# A nanobody against bacterial peptide deformylase

The surface covered by this nanobody combined a helical stretch of peptide deformylase with neighbouring strands and loops, and it mixed hydrophobic side chains, acidic groups and exposed backbone. The enzyme removes the formyl group from newly made bacterial proteins.

Target sequence: MAALKIVELGEPVLRQQCRKVTVINKKIKKLLDGMRETMYRSNGVGLAAPQVGVSKRIVVVDVGKGVWELINPEIVFQEGEEMGVEGCLSIPGVAGEVNRAARVRVRALDRQGRQQVITAEGLGARALQHEIDHLDGILFIDRAVKIGRQES

Starting nanobody: QVQLVESGGGLVQAGGSLRLACIASGRTSSIYAIAWFRQAPGKEREFVAAIRWGNGNTYYGESVKGRFTISRDNAKNTVYLQMNRLKPEDTAVYFCAARTGFYRLTSTEQWYQFWGQGTQVTVSS

Computed backbone of the complex, before any changes:
């Protein structure tokens, strides 16, 4: 599957409330495939559908323990706090320090439409919270307490 | 929080080899990347190599590319720096550093939040 185009800050889709997926068809599965490929080729730990121009509630995350494909994800539990550095493929050259819950539990559908529950901490919890924010039009720069620039 | 402890430094002849270890403890589930930096007397700290914890991707400074290899052992929460064909100009205090959160691999030290105390490497001619 070819990598998808990543949209950047300024595109309206990044600020929209994404719609729930009601039918998981071949188009949704192809989108998941493209999002995974785009995430891996960009050396990212996650990607949300609005970042590839699709206003649907779909995210993919892989922090090194295999990929999570999440359709209609919902954080159902969160605990603790942890400060950490984040960047975003849609805001190149910018990083920031963001406070996140240290542990989360997320309920979602997989690509077959089956319910799944993912419990994550550390980098995984951070990535899930970051990507789910995208589905509500929230970017990490909205939450960052300190923002810096990386020269390319 | 993350603590890092370096080991493996010492005195070695030019042309020789040395292996450094960086052992991470604490909230290691939050680690995105570990890097090695070095500082020779009177010089600014220099990037040596970095490895992404989750996928093992590596990035090397130009002065060490082809001679040094960074690797990790997930079971031991340890990152290694294998240094081959050592030169007197490799003499420095070597620091490991860790970054939590996710941002791409970088040689820029300001993005690494946790630092070890350093280990001395001395390469004699």
């Amino acid at each position: 599957m070819a990598a998808l185009k990543i949209v950047e800050l300024g595109e309206p889709v990044l600020r929209q409330q994404c719609r729930k997926v009601t039918v998981i068809n071949k188009k949704i599965k192809k989108l998941l495939d493209g999002m995974r490929e785009t995430m891996y080729r960009s050396n990212g730990v996650g990607l949300a559908a609005p970042q590839v121009g699709v206003s649907k509630r779909i995210v993919v995350v892989d922090v090194g323990k295999g990929v999570w494909e999440l359709i209609n994800p919902e954080i159902v539990f969160q605990e603790g706090e942890e400060m950490g550095v984040e960047g975003c493929l849609s805001i190149p050259g910018v990083a920031g320090e963001v406070n996140r819950a240290a542990r989360v539990r997320v309920r979602a559908l997989d690509r077959q439409g089956r319910q799944q529950v993912i419990t994550a901490e550390g980098l995984g919890a951070r990535a899930l919270q970051h990507e789910i924010d995208h589905l509500d039009g929230i970017l990490f720069i909205d939450r960052a307490v300190k923002i810096g620039r990386q020269e390319s | 929080q993350v603590q890092l402890v370096e080991s493996g430094g010492g005195l070695v002849q030019a042309g020789g080899s040395l292996r450094l270890a960086c052992i991470a403890s604490g909230r290691t589930s939050s680690i995105y990347a570990i890097a090695w930096f070095r500082q020779a007397p009177g010089k600014e700290r220099e990037f040596v190599a970095a490895i992404r914890w989750g996928n093992g991707n590596t990035y090397y400074g130009e002065s060490v590319k082809g001679r040094f290899t960074i690797s990790r052992d997930n079971a031991k929460n340890t990152v290694y720096l294998q240094m081959n064909r050592l030169k007197p100009e490799d003499t420095a205090v070597y620091f490991c550093a860790a970054r939590t959160g996710f941002y791409r691999l970088t040689s820029t030290e300001q993005w690494y939040q946790f630092w070890g105390q350093g280990t001395q490497v001395t390469v004699s001619s």

All structures and binding changes described here were computational predictions, not experimental observations. Residues are numbered sequentially along each chain, without an antibody numbering scheme. Each step changed the nanobody and was compared with the current lead, meaning the best design up to that point.

## 1. Ser30Asp

The computed result for Ser30Asp was much weaker binding. In CDR1, Ser30 had formed a hydrogen bond with target Glu82. Aspartate put a negative charge beside that carboxylate, probably trading an attraction for a repulsion. The starting design remained the current lead.

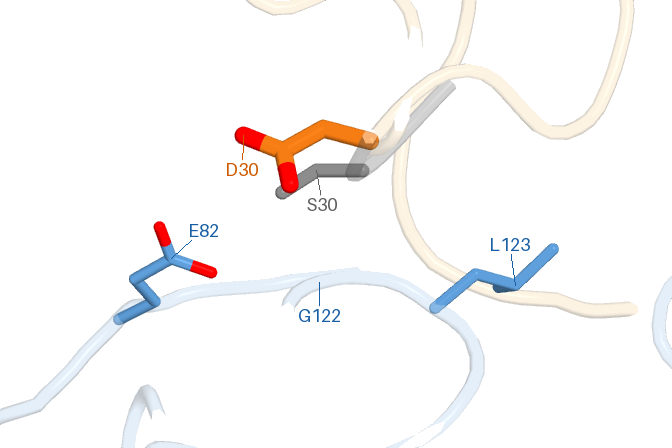
Ser30Asp beside target Glu82, Gly122 and Leu123, with the old side chain in gray, the new one in orange and target residues in blue. Throughout, dashed lines are the polar contacts of just the one model drawn; the text counts only contacts that most of the models share.

## 2. Tyr32Phe, Thr100Ile and Gly101Asp

Tyr32Phe, Thr100Ile and Gly101Asp together were predicted to reduce affinity sharply. Tyr32 in CDR1 had rested against target Val45 and Leu123. In CDR3, Thr100 had grazed target residues Met83 to Val85, while Gly101 lay near target Val85, Leu123 and Arg126. The variant could not be placed reliably on the target, so its contacts were unknown and no single change could be blamed. It was dropped.

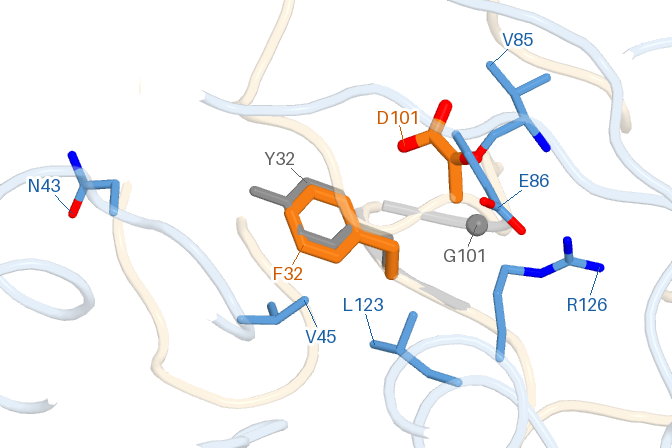
Tyr32Phe and Gly101Asp with target Asn43, Val45, Val85, Leu123 and Arg126.

## 3. Tyr103Gly

Predicted binding improved under Tyr103Gly. This CDR3 tyrosine had packed against target Gly87, Val94, Ala95 and Gln150, whereas glycine only brushed Gly87 and Gln150.

Nearby, Thr100 gained a backbone hydrogen bond with target Val85, and Arg99 took over from Thr106 in bonding to target Gln150. Ser29 also came to rest on target Glu121. Removing the ring may have let the loop settle more closely along the target strand. This variant became the current lead.

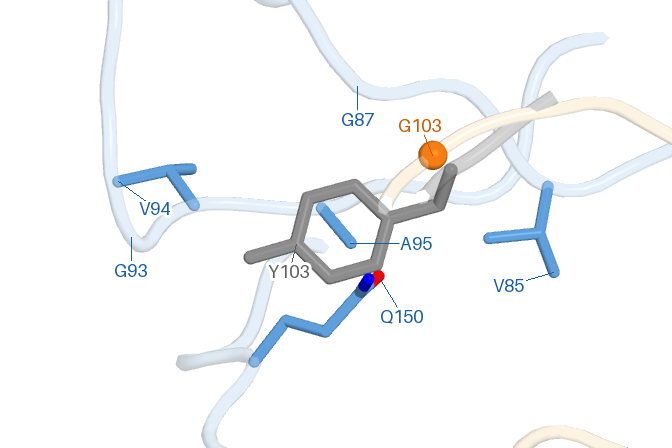
Tyr103Gly with target Val85, Gly87, Val94, Ala95 and Gln150.

## 4. Arg104Pro

Versus the current lead, the Arg104Pro variant was probably about as good a binder. The hydrogen bond from this CDR3 position to target Gln150 used the binder's backbone and survived the change, suggesting that the arginine side chain had contributed little. Ser29 lost its packing against target Glu121. The current lead was retained.

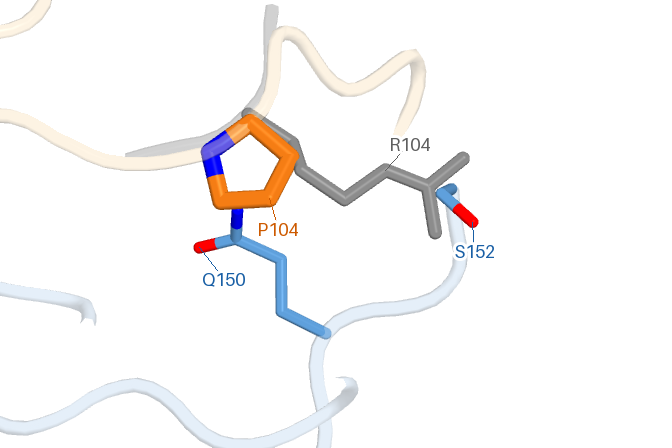
Arg104Pro near target Gln150 and Ser152.

## 5. Arg104Pro, Leu105Lys and Gln113Asn

With Arg104Pro, Leu105Lys and Gln113Asn, all in CDR3, affinity was expected to increase. Pro104 now packed against target Val85, Ala95 and Gln150 in place of the backbone hydrogen bond. Position 105 shifted its light contact from target Ser152 to Gln150, and position 113 lost its faint contact with target Val85. Arg52 added a hydrogen bond to target Asn43, while Arg99 let go of target Gln150 and Phe102 of target Leu123.

Proline's ring suited the small hydrophobic patch, but that change alone had been neutral, so the gain apparently needed at least one of its companions. All three were carried forward.

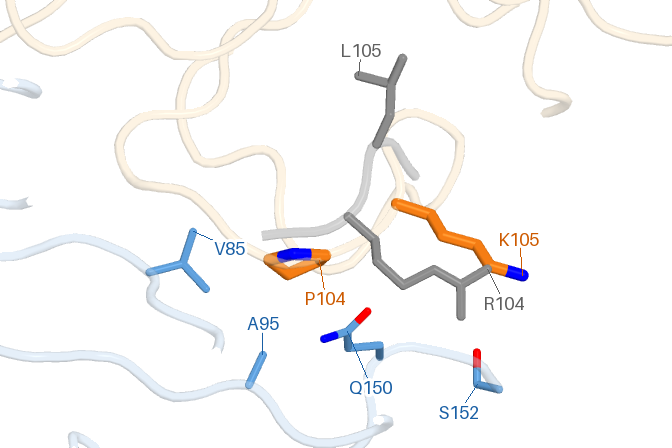
Arg104Pro and Leu105Lys with target Val85, Ala95, Gln150 and Ser152.

## 6. Gly101Lys

Our model estimated that Gly101Lys greatly diminished binding. Glycine had fitted between target Val85, Leu123 and Arg126 with little contact, and lysine left the complex without a dependable arrangement. A long side chain probably had no room there, and its charge may also have been unwelcome near target Arg126. Gly101 stayed.

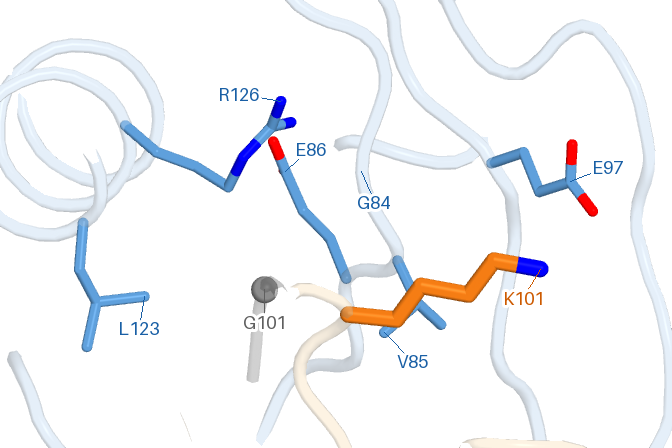
Gly101Lys laid onto the earlier design's pose, among target Val85, Glu86, Glu97, Leu123 and Arg126.

## 7. Phe102Met

For Phe102Met, the calculation gave far weaker binding. Phe102 in CDR3 had packed against target Val45, Glu86, Arg126, Ala127 and His130, with backbone hydrogen bonds to target Val85 and Gly87. Methionine kept all of these and added a backbone bond to target Glu86. Elsewhere, Asn55 gained a hydrogen bond to target Asn43, and Tyr32 lost contact with target Leu123.

These contacts did not explain so large a drop. A rigid aromatic ring may simply have filled the site better than a flexible chain. Phe102 was kept.

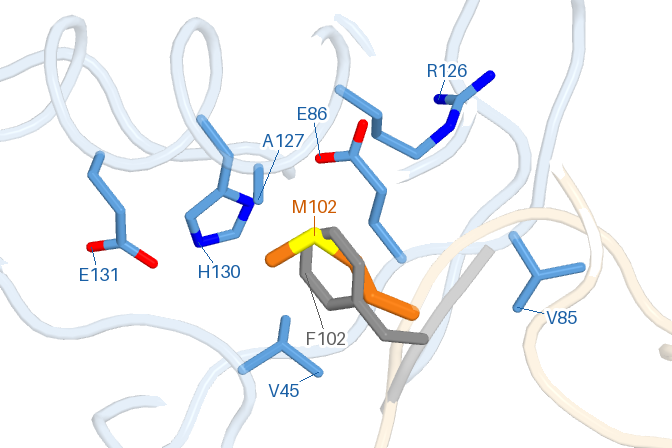
Phe102Met with target Val45, Glu86, Arg126, Ala127 and His130.

## 8. Ser29Asn, Ser30Ala and Arg52Lys

Compared with the current lead, Ser29Asn, Ser30Ala and Arg52Lys were together predicted to lower affinity. In CDR1, Asn29 kept the backbone bond to target Leu123 and added a hydrogen bond to target Glu121, which also formed a salt bridge with Arg27. However, Ala30 could not hydrogen-bond to target Glu82, and Lys52 in CDR2 lost arginine's bonds to the backbone and side chain of target Asn43. The losses plausibly outweighed the gains, though their shares could not be separated. None of the changes was adopted.

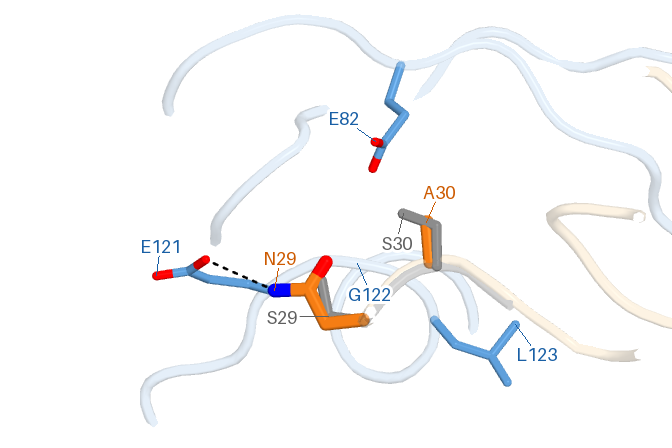
Ser29Asn and Ser30Ala with target Glu82, Glu121, Gly122 and Leu123.

## 9. Trp111Ala

Modelled binding was impaired by Trp111Ala. This CDR3 tryptophan had covered target Val85, Ala95 and Gly148, while alanine only grazed target Gln150. Arg99 and Pro104 also lost their packing on target Val85, and Pro104 left target Ala95, suggesting that the large ring had supported its neighbours. A new salt bridge from Lys105 to target Glu151 and a backbone bond from Phe102 to target Glu86 did not appear to compensate. Trp111 stayed.

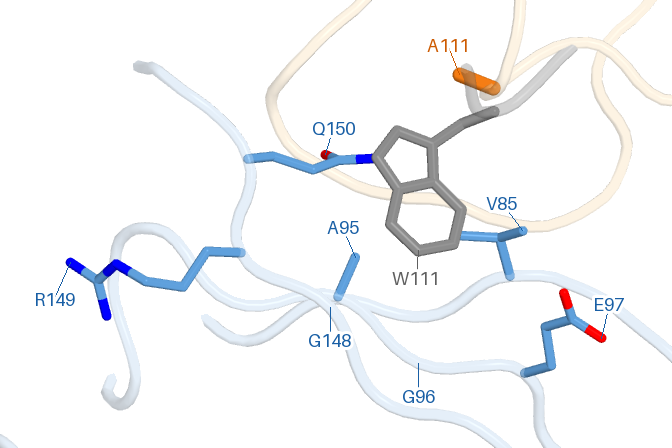
Trp111Ala with target Val85, Ala95, Gly148 and Gln150.

## 10. Ser29Asn, Arg52Val and Gly54Asn

The variant with Ser29Asn, Arg52Val and Gly54Asn was probably a weaker binder than the current lead. Asn29 again bonded to target Glu121, and Asn54 in CDR2 packed on target Val63, which glycine had only brushed. Val52 made no lasting contact, giving up the hydrogen bonds to target Asn43. Elsewhere, Arg27 packed on target Glu82 and Gln110 bonded to the backbone of target Arg149, but Arg99 and Pro104 left target Val85.

Losing Arg52 was a plausible cause, although this variant and that of step 8 also shared Ser29Asn. The current lead stood.

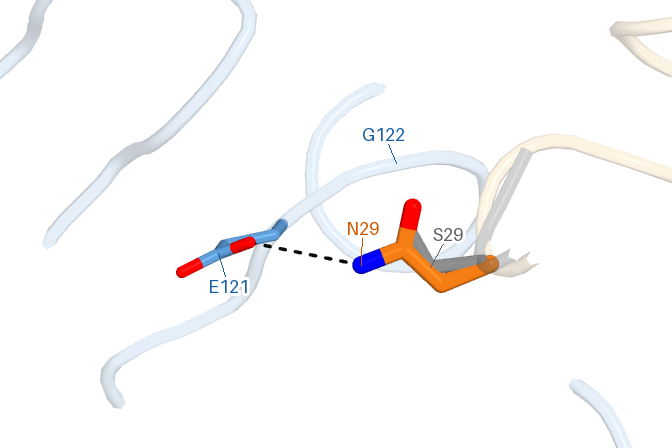
Ser29Asn beside target Glu121 and Gly122.

## 11. Ser30Gly

With Ser30Gly, affinity was expected to decrease. Glycine lost the hydrogen bond to target Glu82 and made only light contact with target Gly122 and Leu123. The penalty was milder than for aspartate in step 1, consistent with glycine removing a useful hydroxyl without adding a repulsive charge. Serine was retained.

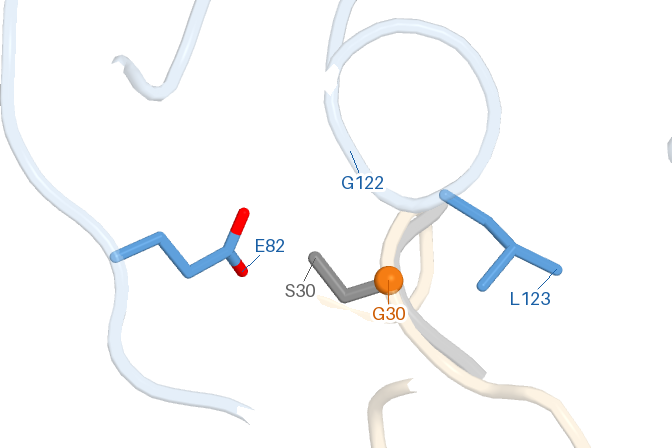
Ser30Gly near target Glu82, Gly122 and Leu123.

## 12. Trp111Asn

By our model's estimate, Trp111Asn weakened binding. Asparagine formed a hydrogen bond with target Gln150 but gave up the packing on target Val85, Ala95 and Gly148. As with alanine, Arg99 and Pro104 left target Val85, and Phe102 gained a backbone bond to target Glu86. A small polar group seemed a poor replacement for a broad ring on this patch, and the change was discarded.

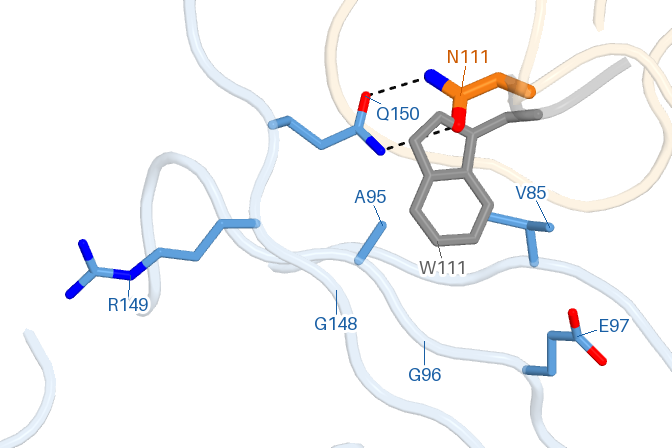
Trp111Asn with target Val85, Ala95, Gly148 and Gln150.

## 13. Arg99Leu

Tighter binding was computed for Arg99Leu. Arg99 in CDR3 had packed against target Val85, which leucine only skimmed. Phe102 regained its contact with target Leu123, while Pro104 lost those with target Ala95 and Gln150. The contacts gave no clear explanation, though an uncharged side chain near the valine, or better seating of Phe102, may have helped. This variant became the current lead.

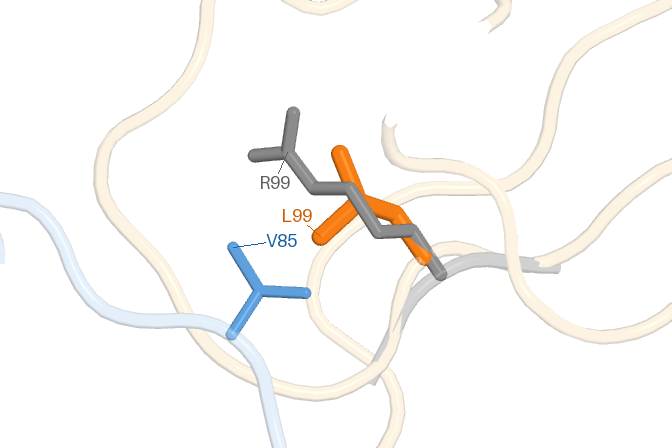
Arg99Leu beside target Val85.

## 14. Asn113Glu

Asn113Glu was predicted to leave affinity about the same as that of the current lead. Asparagine had been at the very edge of contact with target Val85, and glutamate had no consistent partner, although Leu99 now packed against that valine. The position seemed peripheral enough to tolerate a charge. Asn113 remained.

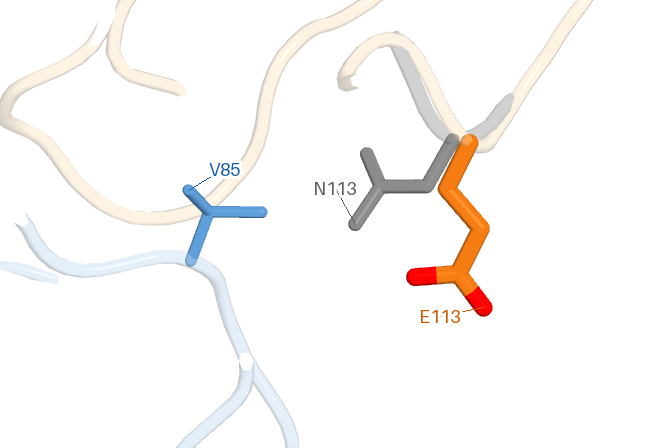
Asn113Glu near target Val85.

## 15. Arg27Tyr, Thr100Tyr and Gly101Val

Under Arg27Tyr, Thr100Tyr and Gly101Val, predicted binding was severely impaired. Arg27 in CDR1 had formed a salt bridge with target Glu82, despite lying near the like charge of target Arg103. Thr100 had made a backbone bond to target Val85, with Gly101 alongside. No trustworthy binding position emerged for the variant. Crowding at position 101 would fit steps 2 and 6, but the other changes could also have contributed. All three were dropped.

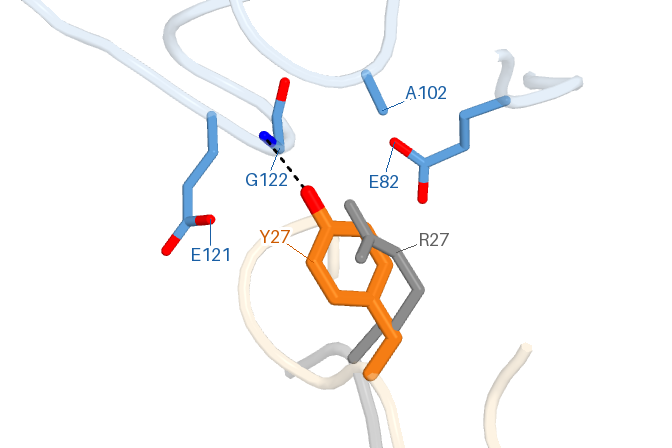
Arg27Tyr with target Glu82, Ala102, Glu121 and Gly122.

## 16. Tyr32Val

Against the current lead, the Tyr32Val variant was probably a much weaker binder. Tyrosine had spanned target Val45 and Leu123, but the shorter valine reached only Leu123. Arg27 also lost its salt bridge with target Glu82, and Arg52 its hydrogen bonds to target Asn43. The tyrosine may therefore have helped position both CDR1 and CDR2. It was kept.

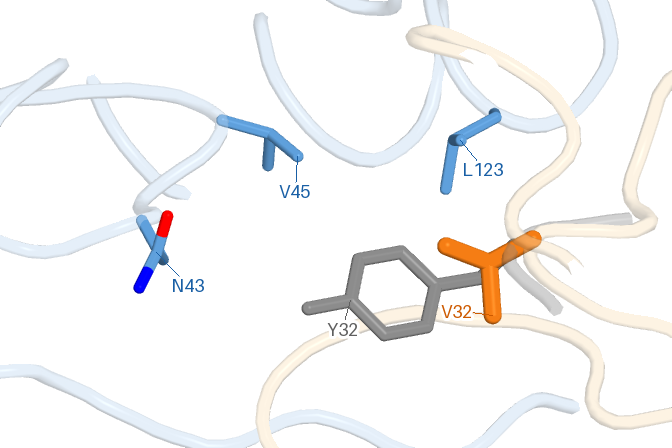
Tyr32Val with target Asn43, Val45 and Leu123.

## 17. Ile31Trp, Thr100Phe and Trp111Tyr

With Ile31Trp, Thr100Phe and Trp111Tyr, affinity was expected to fall. Trp31 in CDR1 only grazed target Leu123, as isoleucine had. Phe100 kept the backbone bond to target Val85 and added packing on target Glu82. Tyr111 still covered target Val85 and Ala95, but exchanged packing on target Gly96 and Gly148 for contact with Gln150 and a hydrogen bond to the Gly148 backbone. Neither these contacts nor the combined test singled out a cause, and the changes were not adopted.

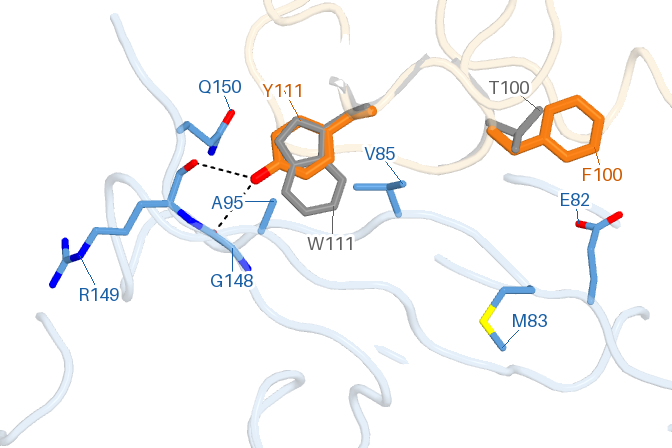
Trp111Tyr and Thr100Phe with target Glu82, Val85, Ala95, Gly148 and Gln150.

## The resulting design

The best design came from step 13 and carried Arg99Leu, Tyr103Gly, Arg104Pro, Leu105Lys and Gln113Asn, all in CDR3. It was predicted to bind far better than the starting nanobody, and its interface was modelled with confidence.

Final nanobody: QVQLVESGGGLVQAGGSLRLACIASGRTSSIYAIAWFRQAPGKEREFVAAIRWGNGNTYYGESVKGRFTISRDNAKNTVYLQMNRLKPEDTAVYFCAALTGFGPKTSTEQWYNFWGQGTQVTVSS

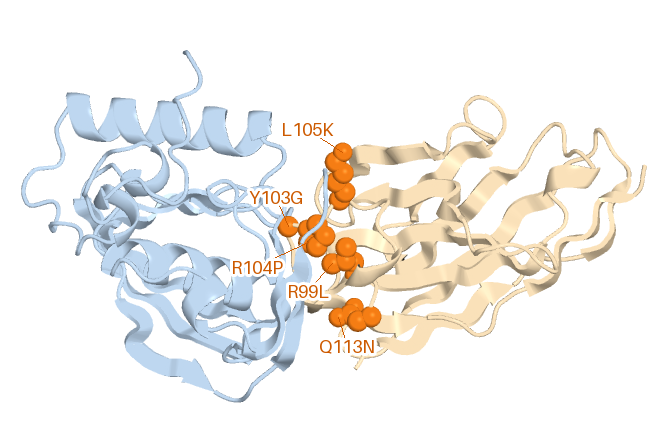
The final complex, with the target in pale blue, the nanobody in pale orange and side chains that differ from the start as orange spheres.

## What this target wanted from a binder

The predictions favored large aromatic side chains at three binder positions. Phe102 sat among target Val45, Leu123, Arg126, Ala127 and His130, Tyr32 spanned target Val45 and Leu123, and Trp111 covered target Val85, Ala95, Gly96 and Gly148. Each non-aromatic replacement tested there lowered predicted affinity, even when it added hydrogen bonds.

Around Phe102, they favored glycine at 101 and 103, in a loop whose backbone bonded to target Val85 and Gly87. Leucine was preferred to arginine at 99, while Pro104, Lys105 and Asn113 were supported only as a group.

Among the polar contacts, they favored the Ser30 hydroxyl at target Glu82. The best design also kept Arg27 on that glutamate and surrounded target Asn43 with Arg52, Asn55, Asn57 and Tyr59, though none of these was tested alone. The clearest things to avoid, by these predictions, were a negative charge facing target Glu82, a bulky side chain at binder position 101, and the loss of any of the three aromatic rings.